Scientist: How does a nanobody grip a largely helical surface where greasy side chains sit among charged ones? The target is a HEPN domain-containing protein from Gammaproteobacteria.

Target: MTNSVLNSHKDPHLNACINWTLDSSGLYCEGYFDGASRLVSELKQNNMGIDSLVYPIAFLYRQYLELKIKYMIRDSRLLLGEKGTFPTHHKISDLWGTVNGNILKVIKDVDPNLANHIPKSELKMVQGLINDFSEYDPDSMAFRYPTGKGGDKHLDGLKYVNLELLEAKMLELKELLDKFDMAIDFLRDLQRDYQQFT

Starting nanobody: QVQLVESGGGLVQAGGSLRLSCAASGFTGRPPGMAWYRQAPGKEREWVAAIFGKRGRTRYADSVKGRFTISRDNAKNTVYLQMNSLKPEDTAVYYCNVKDTSFFSRIYDYWGQGTQVTVSA

Co-folded model of the target and the binder:
């Protein structure tokens, strides 16, 4: 047996495969969302620990959002003929603003039919849900640490989070973002076919 | 409904020039991109050039870089291939291709009938 923490076992039952695809972004996004939803499902059966589990549940959902939005920024930049720069900051409202602006540019400059699959009304719905989340967790710190760098209390003024409601709102977001991502992915496939590169 | 019509082919001496046109009709709106392919006798169809987006981002096969220029007229849904410094190796039937993603569930390929380009030595 090795002293390595991150290693395999000869009995493969619980060996998770790492780096089995060239692009694991989908696995990361789905893993964060599913992890949070499974914890909510457990608490629906038995709500013991709900006051402590709310923090990792919200953190996992928040990480899903940030990562999903960052991949949409990368892919929309590539559609626009730009470098697929992956943002490194954590300000979710700014990140979404970049996605929204890039989608409007793709509709204008690449394929107007994208507007049928990412309508402005749905962009506004996502904006509203992100603003609601951002009110208490703008930079992914509020559910990880009880205080900020300046000593100010995180989540000040928030008394209750209903996890069933949170899950429902996160599912609304996921359904919209998956729809948008599918449409962006089809345009990326078209772009690669025309330009003969991966 | 959807139609792609190539024109502008012909016979030309080596070193000469031709301009091919591909007029697209029957699409709902502007296709996101258009491409040129060619097929020489006894060979597989090969990609030549493509243009993507309204501003016209272009790519070229290595064999034609610097000699061929693809462009589009968005108002007419027409793509052009300006072929300069033609070589006998460029002799082929040239095909226009449009890929349609209107349903965002499958890519549909549309092809023109082709236009013959013959480059004599």
């Amino acid at each position: 047996m090795t002293n390595s923490v991150l290693n395999s076992h000869k009995d493969p039952h619980l060996n998770a495969c790492i780096n089995w695809t060239l692009d694991s972004s989908g696995l990361y996004c789905e893993g964060y969302f599913d992890g949070a939803s499974r914890l909510v499902s457990e608490l629906k059966q038995n709500n013991m620990g709900i006051d402590s589990l709310v923090y990792p549940i919200a953190f996992l959902y928040r990480q899903y959002l940030e990562l999903k939005i960052k991949y949409m920024i990368r892919d929309s930049r590539l559609l626009l003929g730009e470098k697929g720069t992956f943002p490194t900051h954590h300000k979710i409202s700014d990140l979404w603003g970049t996605v929204n602006g890039n989608i409007l540019k793709v509709i204008k400059d690449v394929d107007p039919n994208l507007a049928n699959h990412i309508p402005k009304s749905e962009l506004k719905m996502v904006q509203g849900l992100i603003n609601d989340f951002s009110e208490y967790d703008p930079d992914s710190m509020a559910f990880r640490y009880p205080t900020g760098k300046g000593g100010d209390k995180h989540l000040d003024g928030l008394k209750y989070v209903n996890l069933e409601l949170l899950e429902a709102k996160m599912l609304e977001l996921k359904e919209l973002l998956d729809k948008f991502d599918m449409a962006i992915d089809f345009l990326r496939d078209l772009q690669r076919d025309y330009q003969q590169f991966t | 409904q959807v139609q792609l019509v190539e024109s502008g082919g012909g016979l030309v001496q080596a070193g000469g020039s031709l301009r091919l046109s591909c007029a697209a009709s029957g699409f709902t709106g502007r296709p996101p991109g258009m491409a040129w392919y060619r097929q020489a006798p006894g060979k597989e169809r090969e990609w030549v050039a493509a243009i993507f987006g309204k501003r016209g981002r272009t790519r070229y096969a290595d064999s034609v870089k610097g000699r061929f220029t693809i462009s589009r007229d968005n108002a007419k849904n027409t793509v052009y291939l300006q072929m300069n410094s033609l070589k006998p190796e460029d002799t082929a039937v040239y095909y226009c291709n449009v890929k349609d993603t209107s349903f965002f569930s499958r890519i549909y390929d549309y092809w023109g009938q082709g236009t013959q380009v013959t480059v004599s030595a």

Colleague: Every structure and binding outcome here is computed rather than measured. Numbering runs sequentially along each chain, with no antibody scheme.

Scientist: How does changing the binder's glycine 33 to leucine in CDR1 and serine 102 to arginine in CDR3 compare with the start?

Colleague: The start has no reliable pose, so neither residue has known partners. Predicted affinity falls short of it. The pose stays uncertain, offering no explanation.

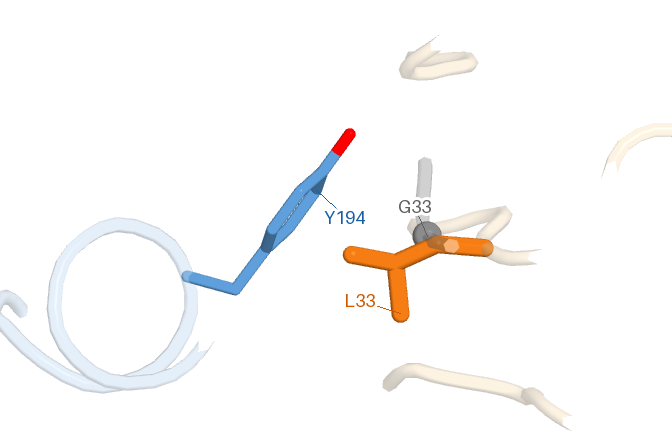
Glycine 33 to leucine near the target's Tyr194, with the old residue gray, the new orange and target residues blue. In every panel, a dashed line is a polar contact in that particular model; the text follows the consensus of the predictions, so the two can differ.

Scientist: Good or bad for binding: lysine 54 to asparagine, in CDR2?

Colleague: Neither, by prediction. Neither version has a dependable pose, and the start remains the working design.

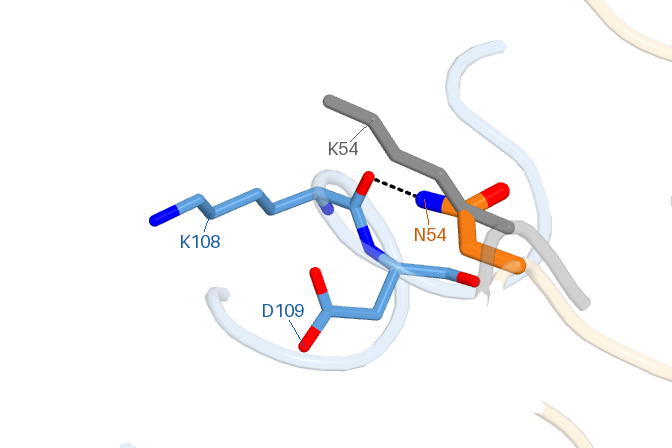
Lysine 54 to asparagine, with the target's Lys108 and Asp109.

Scientist: Do glycine 33 to alanine, arginine 59 to tyrosine and phenylalanine 104 to tyrosine, one per CDR, gain affinity?

Colleague: Yes, predicted affinity improves, and this becomes the working design. A credible pose appears, with Ala33 against the target's Leu190 and Tyr194. Tyr59 hydrogen-bonds to Gln191 and rests on Tyr194 and Gln195, while Tyr104 hydrogen-bonds to Asp111 and lies among Leu114, Phe186 and Leu187. Burying hydrophobic surface probably helps, but no single change can take the credit.

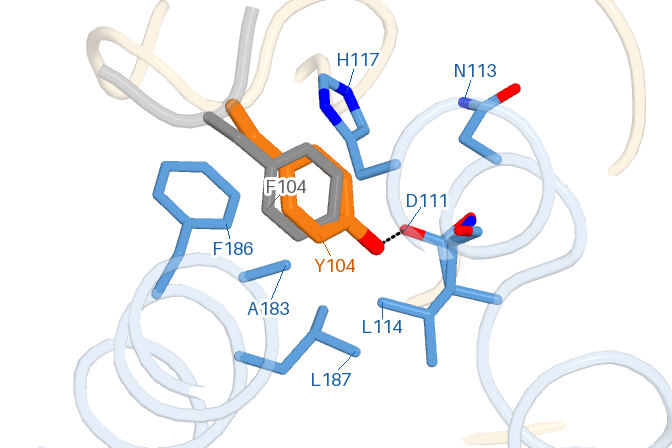
Phenylalanine 104 to tyrosine, with target residues including Asp111, Leu114 and Phe186.

Scientist: In CDR1, Arg30 hydrogen-bonds to the target backbone at Lys108 and Val110. Which way would arginine 30 to isoleucine move binding?

Colleague: Upward, the prediction says, so it stays. Ile30 finds no lasting partner, but the binder's Lys54 gains a backbone hydrogen bond to Val110 and packing against Val110 and Pro112. Removing arginine may let CDR2 settle closer.

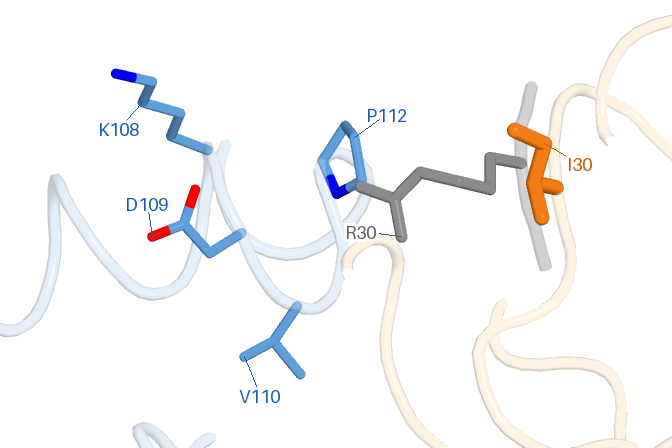
Arginine 30 to isoleucine, with the target's Lys108, Val110 and Pro112.

Scientist: How does tyrosine 59 to arginine compare, replacing the ring that meets the target's Gln191, Tyr194 and Gln195?

Colleague: Its modelled affinity falls far short. Arg59 touches only Gln195, and the binder's Trp47 loses Tyr194. A flat ring probably covers this patch better than a flexible, charged chain.

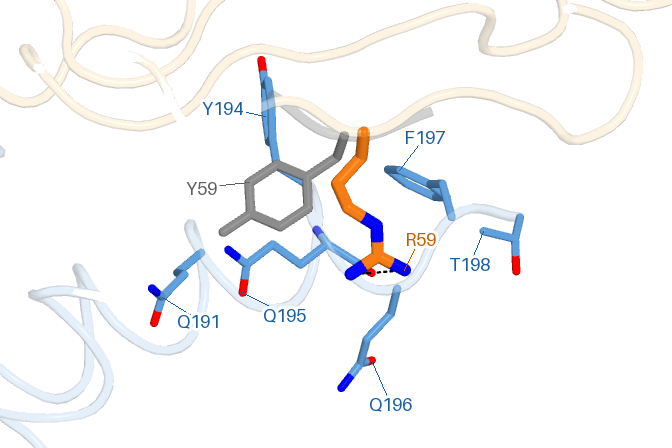
Tyrosine 59 to arginine, with the target's Gln191, Tyr194 and Gln195.

Scientist: Good or bad: arginine 57 to tyrosine in CDR2 with lysine 99 to arginine in CDR3? The old residues touch the target's Gly81 and Leu190, respectively.

Colleague: Good, as computed, and both join the working design. Each keeps its partner, while Tyr57 adds Leu80 and Arg99 forms a salt bridge with Asp193. Broader packing, charge pairing or both could be responsible.

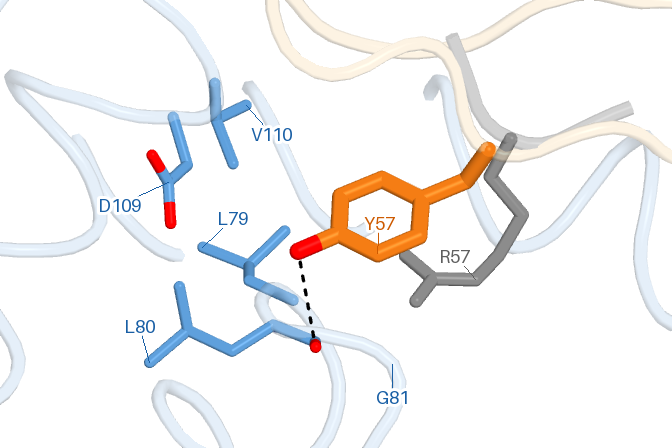
Arginine 57 to tyrosine, with the target's Leu80 and Gly81.

Scientist: Do proline 32 to leucine, alanine 35 to lysine and phenylalanine 52 to leucine gain affinity? Pro32 meets the target's Leu190, Ala35 its Tyr194, and Phe52 its Leu79, Val110 and Gln191.

Colleague: No, predicted affinity drops sharply, and no trustworthy pose remains. Lysine may crowd Tyr194, or the leucines may spoil loop shape and aromatic packing, but these effects cannot be separated.

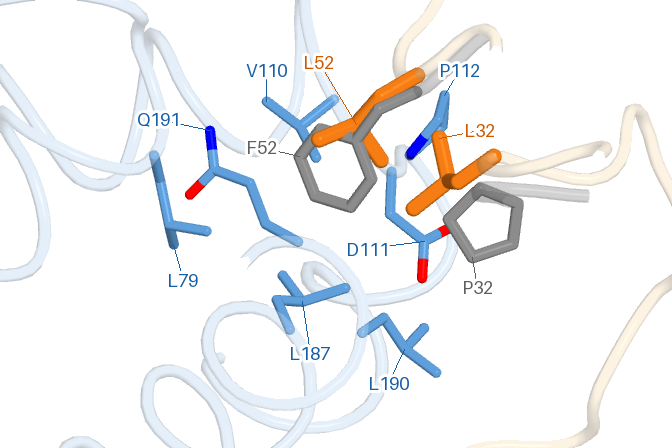
Phenylalanine 52 to leucine and proline 32 to leucine, laid onto the earlier pose near the target's Leu79, Val110 and Leu190.

Scientist: Where would binding go with tyrosine 57 to arginine and tyrosine 59 to arginine? The first ring covers the target's Leu80 and Gly81, the second Gln191, Tyr194 and Gln195.

Colleague: Steeply downward, in the prediction. The pose becomes uncertain, plausibly because CDR2 loses aromatic packing.

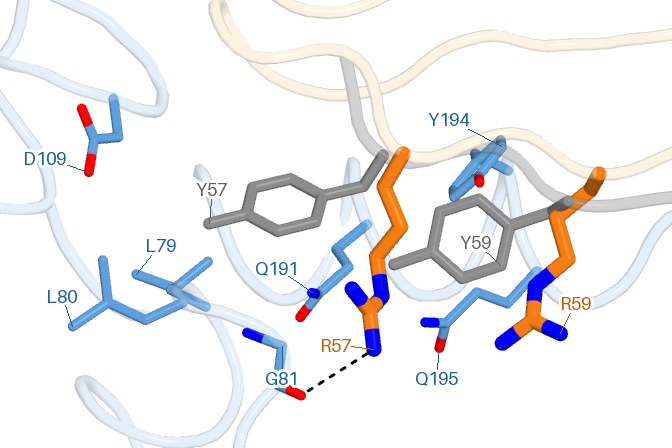
Tyrosines 57 and 59 to arginine, with the target's Leu80, Gly81, Gln191 and Tyr194.

Scientist: How does tyrosine 57 to histidine with tyrosine 104 to alanine compare? Tyr57 has those same partners, and Tyr104 touches the target's Asp111, Leu114, His117, Ala183, Phe186 and Leu187.

Colleague: It is predicted to bind far less well. His57 keeps only Gly81, and Ala104 just grazes His117. Lost packing may matter, though neither change is isolated.

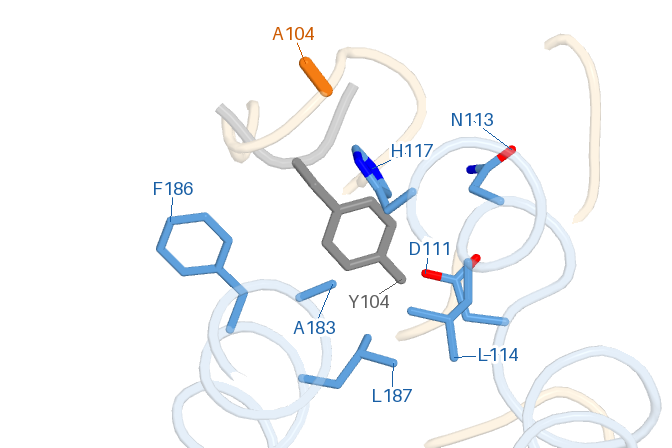
Tyrosine 104 to alanine, with the target's Asp111, His117 and Phe186.

Scientist: Good or bad: tyrosine 59 to arginine alone, now alongside Tyr57 and Arg99? Tyr59 still meets the target's Gln191, Tyr194 and Gln195.

Colleague: Very bad for expected binding. No convincing pose survives, suggesting those additions cannot stand in for this ring.

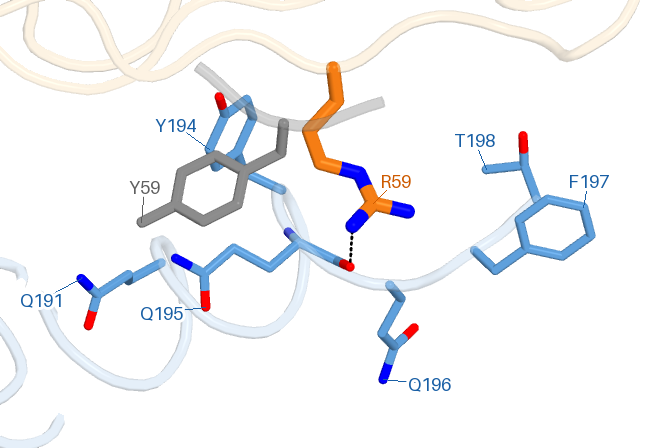
Tyrosine 59 to arginine, beside the target's Gln191, Tyr194 and Gln195.

Scientist: Is threonine 101 to isoleucine with tyrosine 104 to valine a gain? Thr101 only brushes the target's Asp111, Phe186 and Leu190, while Tyr104 occupies the patch around Leu114.

Colleague: No, computed affinity falls. Ile101 nestles against Phe186, Leu187 and Leu190, but Val104 hardly reaches His117 and Phe186. Two branched hydrophobic residues may seat CDR3 less well despite the new packing.

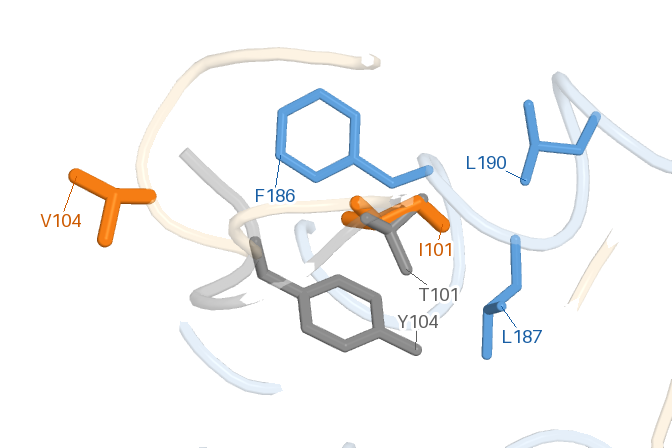
Tyrosine 104 to valine and threonine 101 to isoleucine, with the old binder laid onto the new pose near the target's Phe186, Leu187 and Leu190.

Scientist: Lys54 now pairs its backbone with the target's Asp109 and Val110 and leans on Pro112. Which way would lysine 54 to asparagine take binding here?

Colleague: Downward, as modelled. Asn54 keeps the backbone bonds but loses Pro112. Lysine's longer hydrocarbon stem may count only once the loop is seated, which would fit the earlier neutral result.

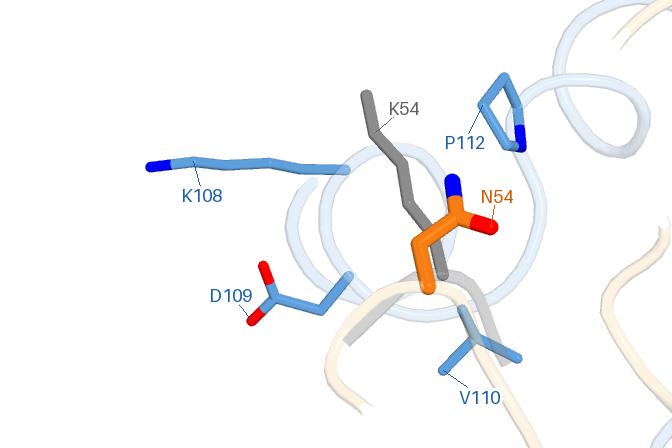
Lysine 54 to asparagine, with the target's Asp109, Val110 and Pro112.

Scientist: How does tyrosine 104 to aspartate compare? That ring still bonds to the target's Asp111 and covers the Leu114 patch.

Colleague: It outperforms the working design in predicted affinity and replaces it. Asp104 only skims Phe186, and the binder's Asp100 approaches the like-charged Asp111. Thr101 gains packing with Phe186, and Phe103 with Asp111, so CDR3 may rearrange, but the contacts do not explain why aspartate helps.

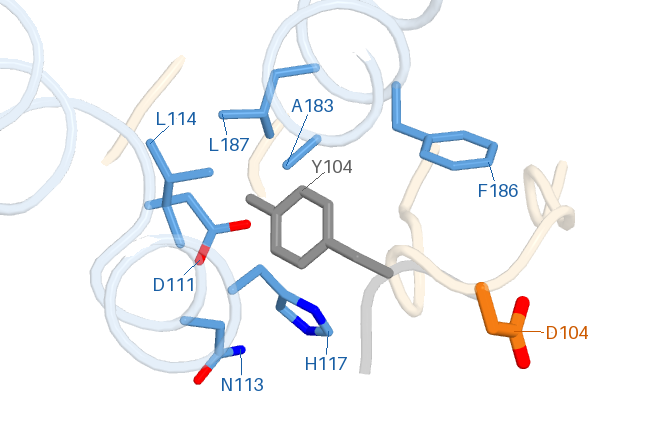
Tyrosine 104 to aspartate, with the target's Asp111, Leu114 and Phe186.

Scientist: Good or bad in this setting: tyrosine 59 to arginine? The ring now rests on the target's Tyr194 and Gln195 without bonding to Gln191.

Colleague: Bad for predicted binding, though less so than before. Arg59 retains only Tyr194. With that hydrogen bond already absent, there may be less to lose.

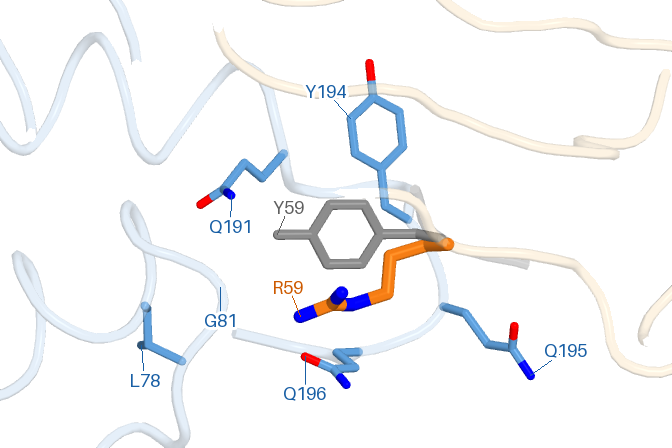
Tyrosine 59 to arginine, near the target's Gln191, Tyr194 and Gln195.

Scientist: Do arginine 99 to proline, phenylalanine 103 to tyrosine and arginine 106 to proline gain affinity? Arg99 meets the target's Leu190 and Asp193, Phe103 covers the Leu114 patch, and Arg106 grazes Phe186.

Colleague: No, predicted affinity drops greatly. Tyr103 adds a hydrogen bond to Asp111, but Pro106 has no stable contact, and Asp193 loses its salt bridge and its contacts with framework residues Tyr37 and Trp47. The prolines may distort CDR3, though the blame cannot be divided.

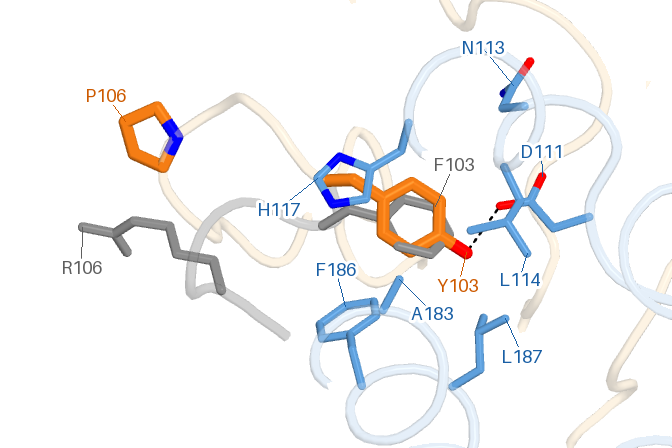
Phenylalanine 103 to tyrosine and arginine 106 to proline, with the target's Asp111, Leu114 and Phe186.

Scientist: Which design is best overall?

Colleague: The one carrying Ile30, Ala33, Tyr57, Tyr59, Arg99 and Asp104, which has a confident pose and is predicted to bind far better than the start.

Final nanobody: QVQLVESGGGLVQAGGSLRLSCAASGFTGIPPAMAWYRQAPGKEREWVAAIFGKRGYTYYADSVKGRFTISRDNAKNTVYLQMNSLKPEDTAVYYCNVRDTSFDSRIYDYWGQGTQVTVSA

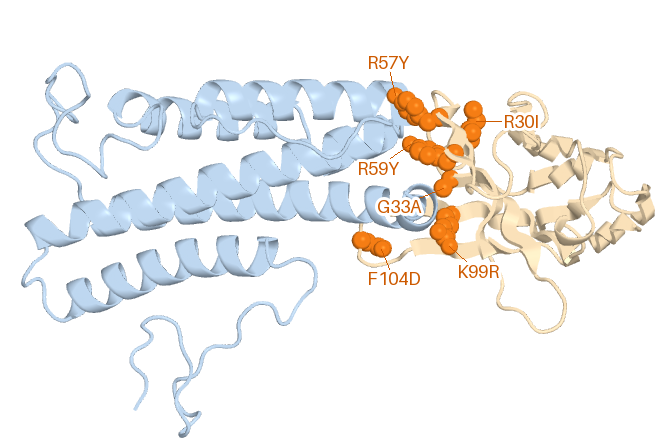
The final complex, with the target pale blue, the binder pale orange and side chains differing from the start as orange spheres.

Scientist: What does this target want from a binder?

Colleague: The predictions favor close packing around its Leu190 and Tyr194, supplied by the binder's compact Pro32, Ala33 and Ala35 and aromatic Trp47, Phe52 and, best supported, Tyr59. They also favor Tyr57 against Leu80 together with Arg99 opposite Asp193, and Lys54 where the backbones pair. Phe103 covers the target's Leu114 patch, while isoleucine at binder position 30 and aspartate at 104 are preferred despite little contact. Avoid arginine at 59 and asparagine at 54. Lysine at 35 and prolines in CDR3 look risky too, though they appear only in combined changes.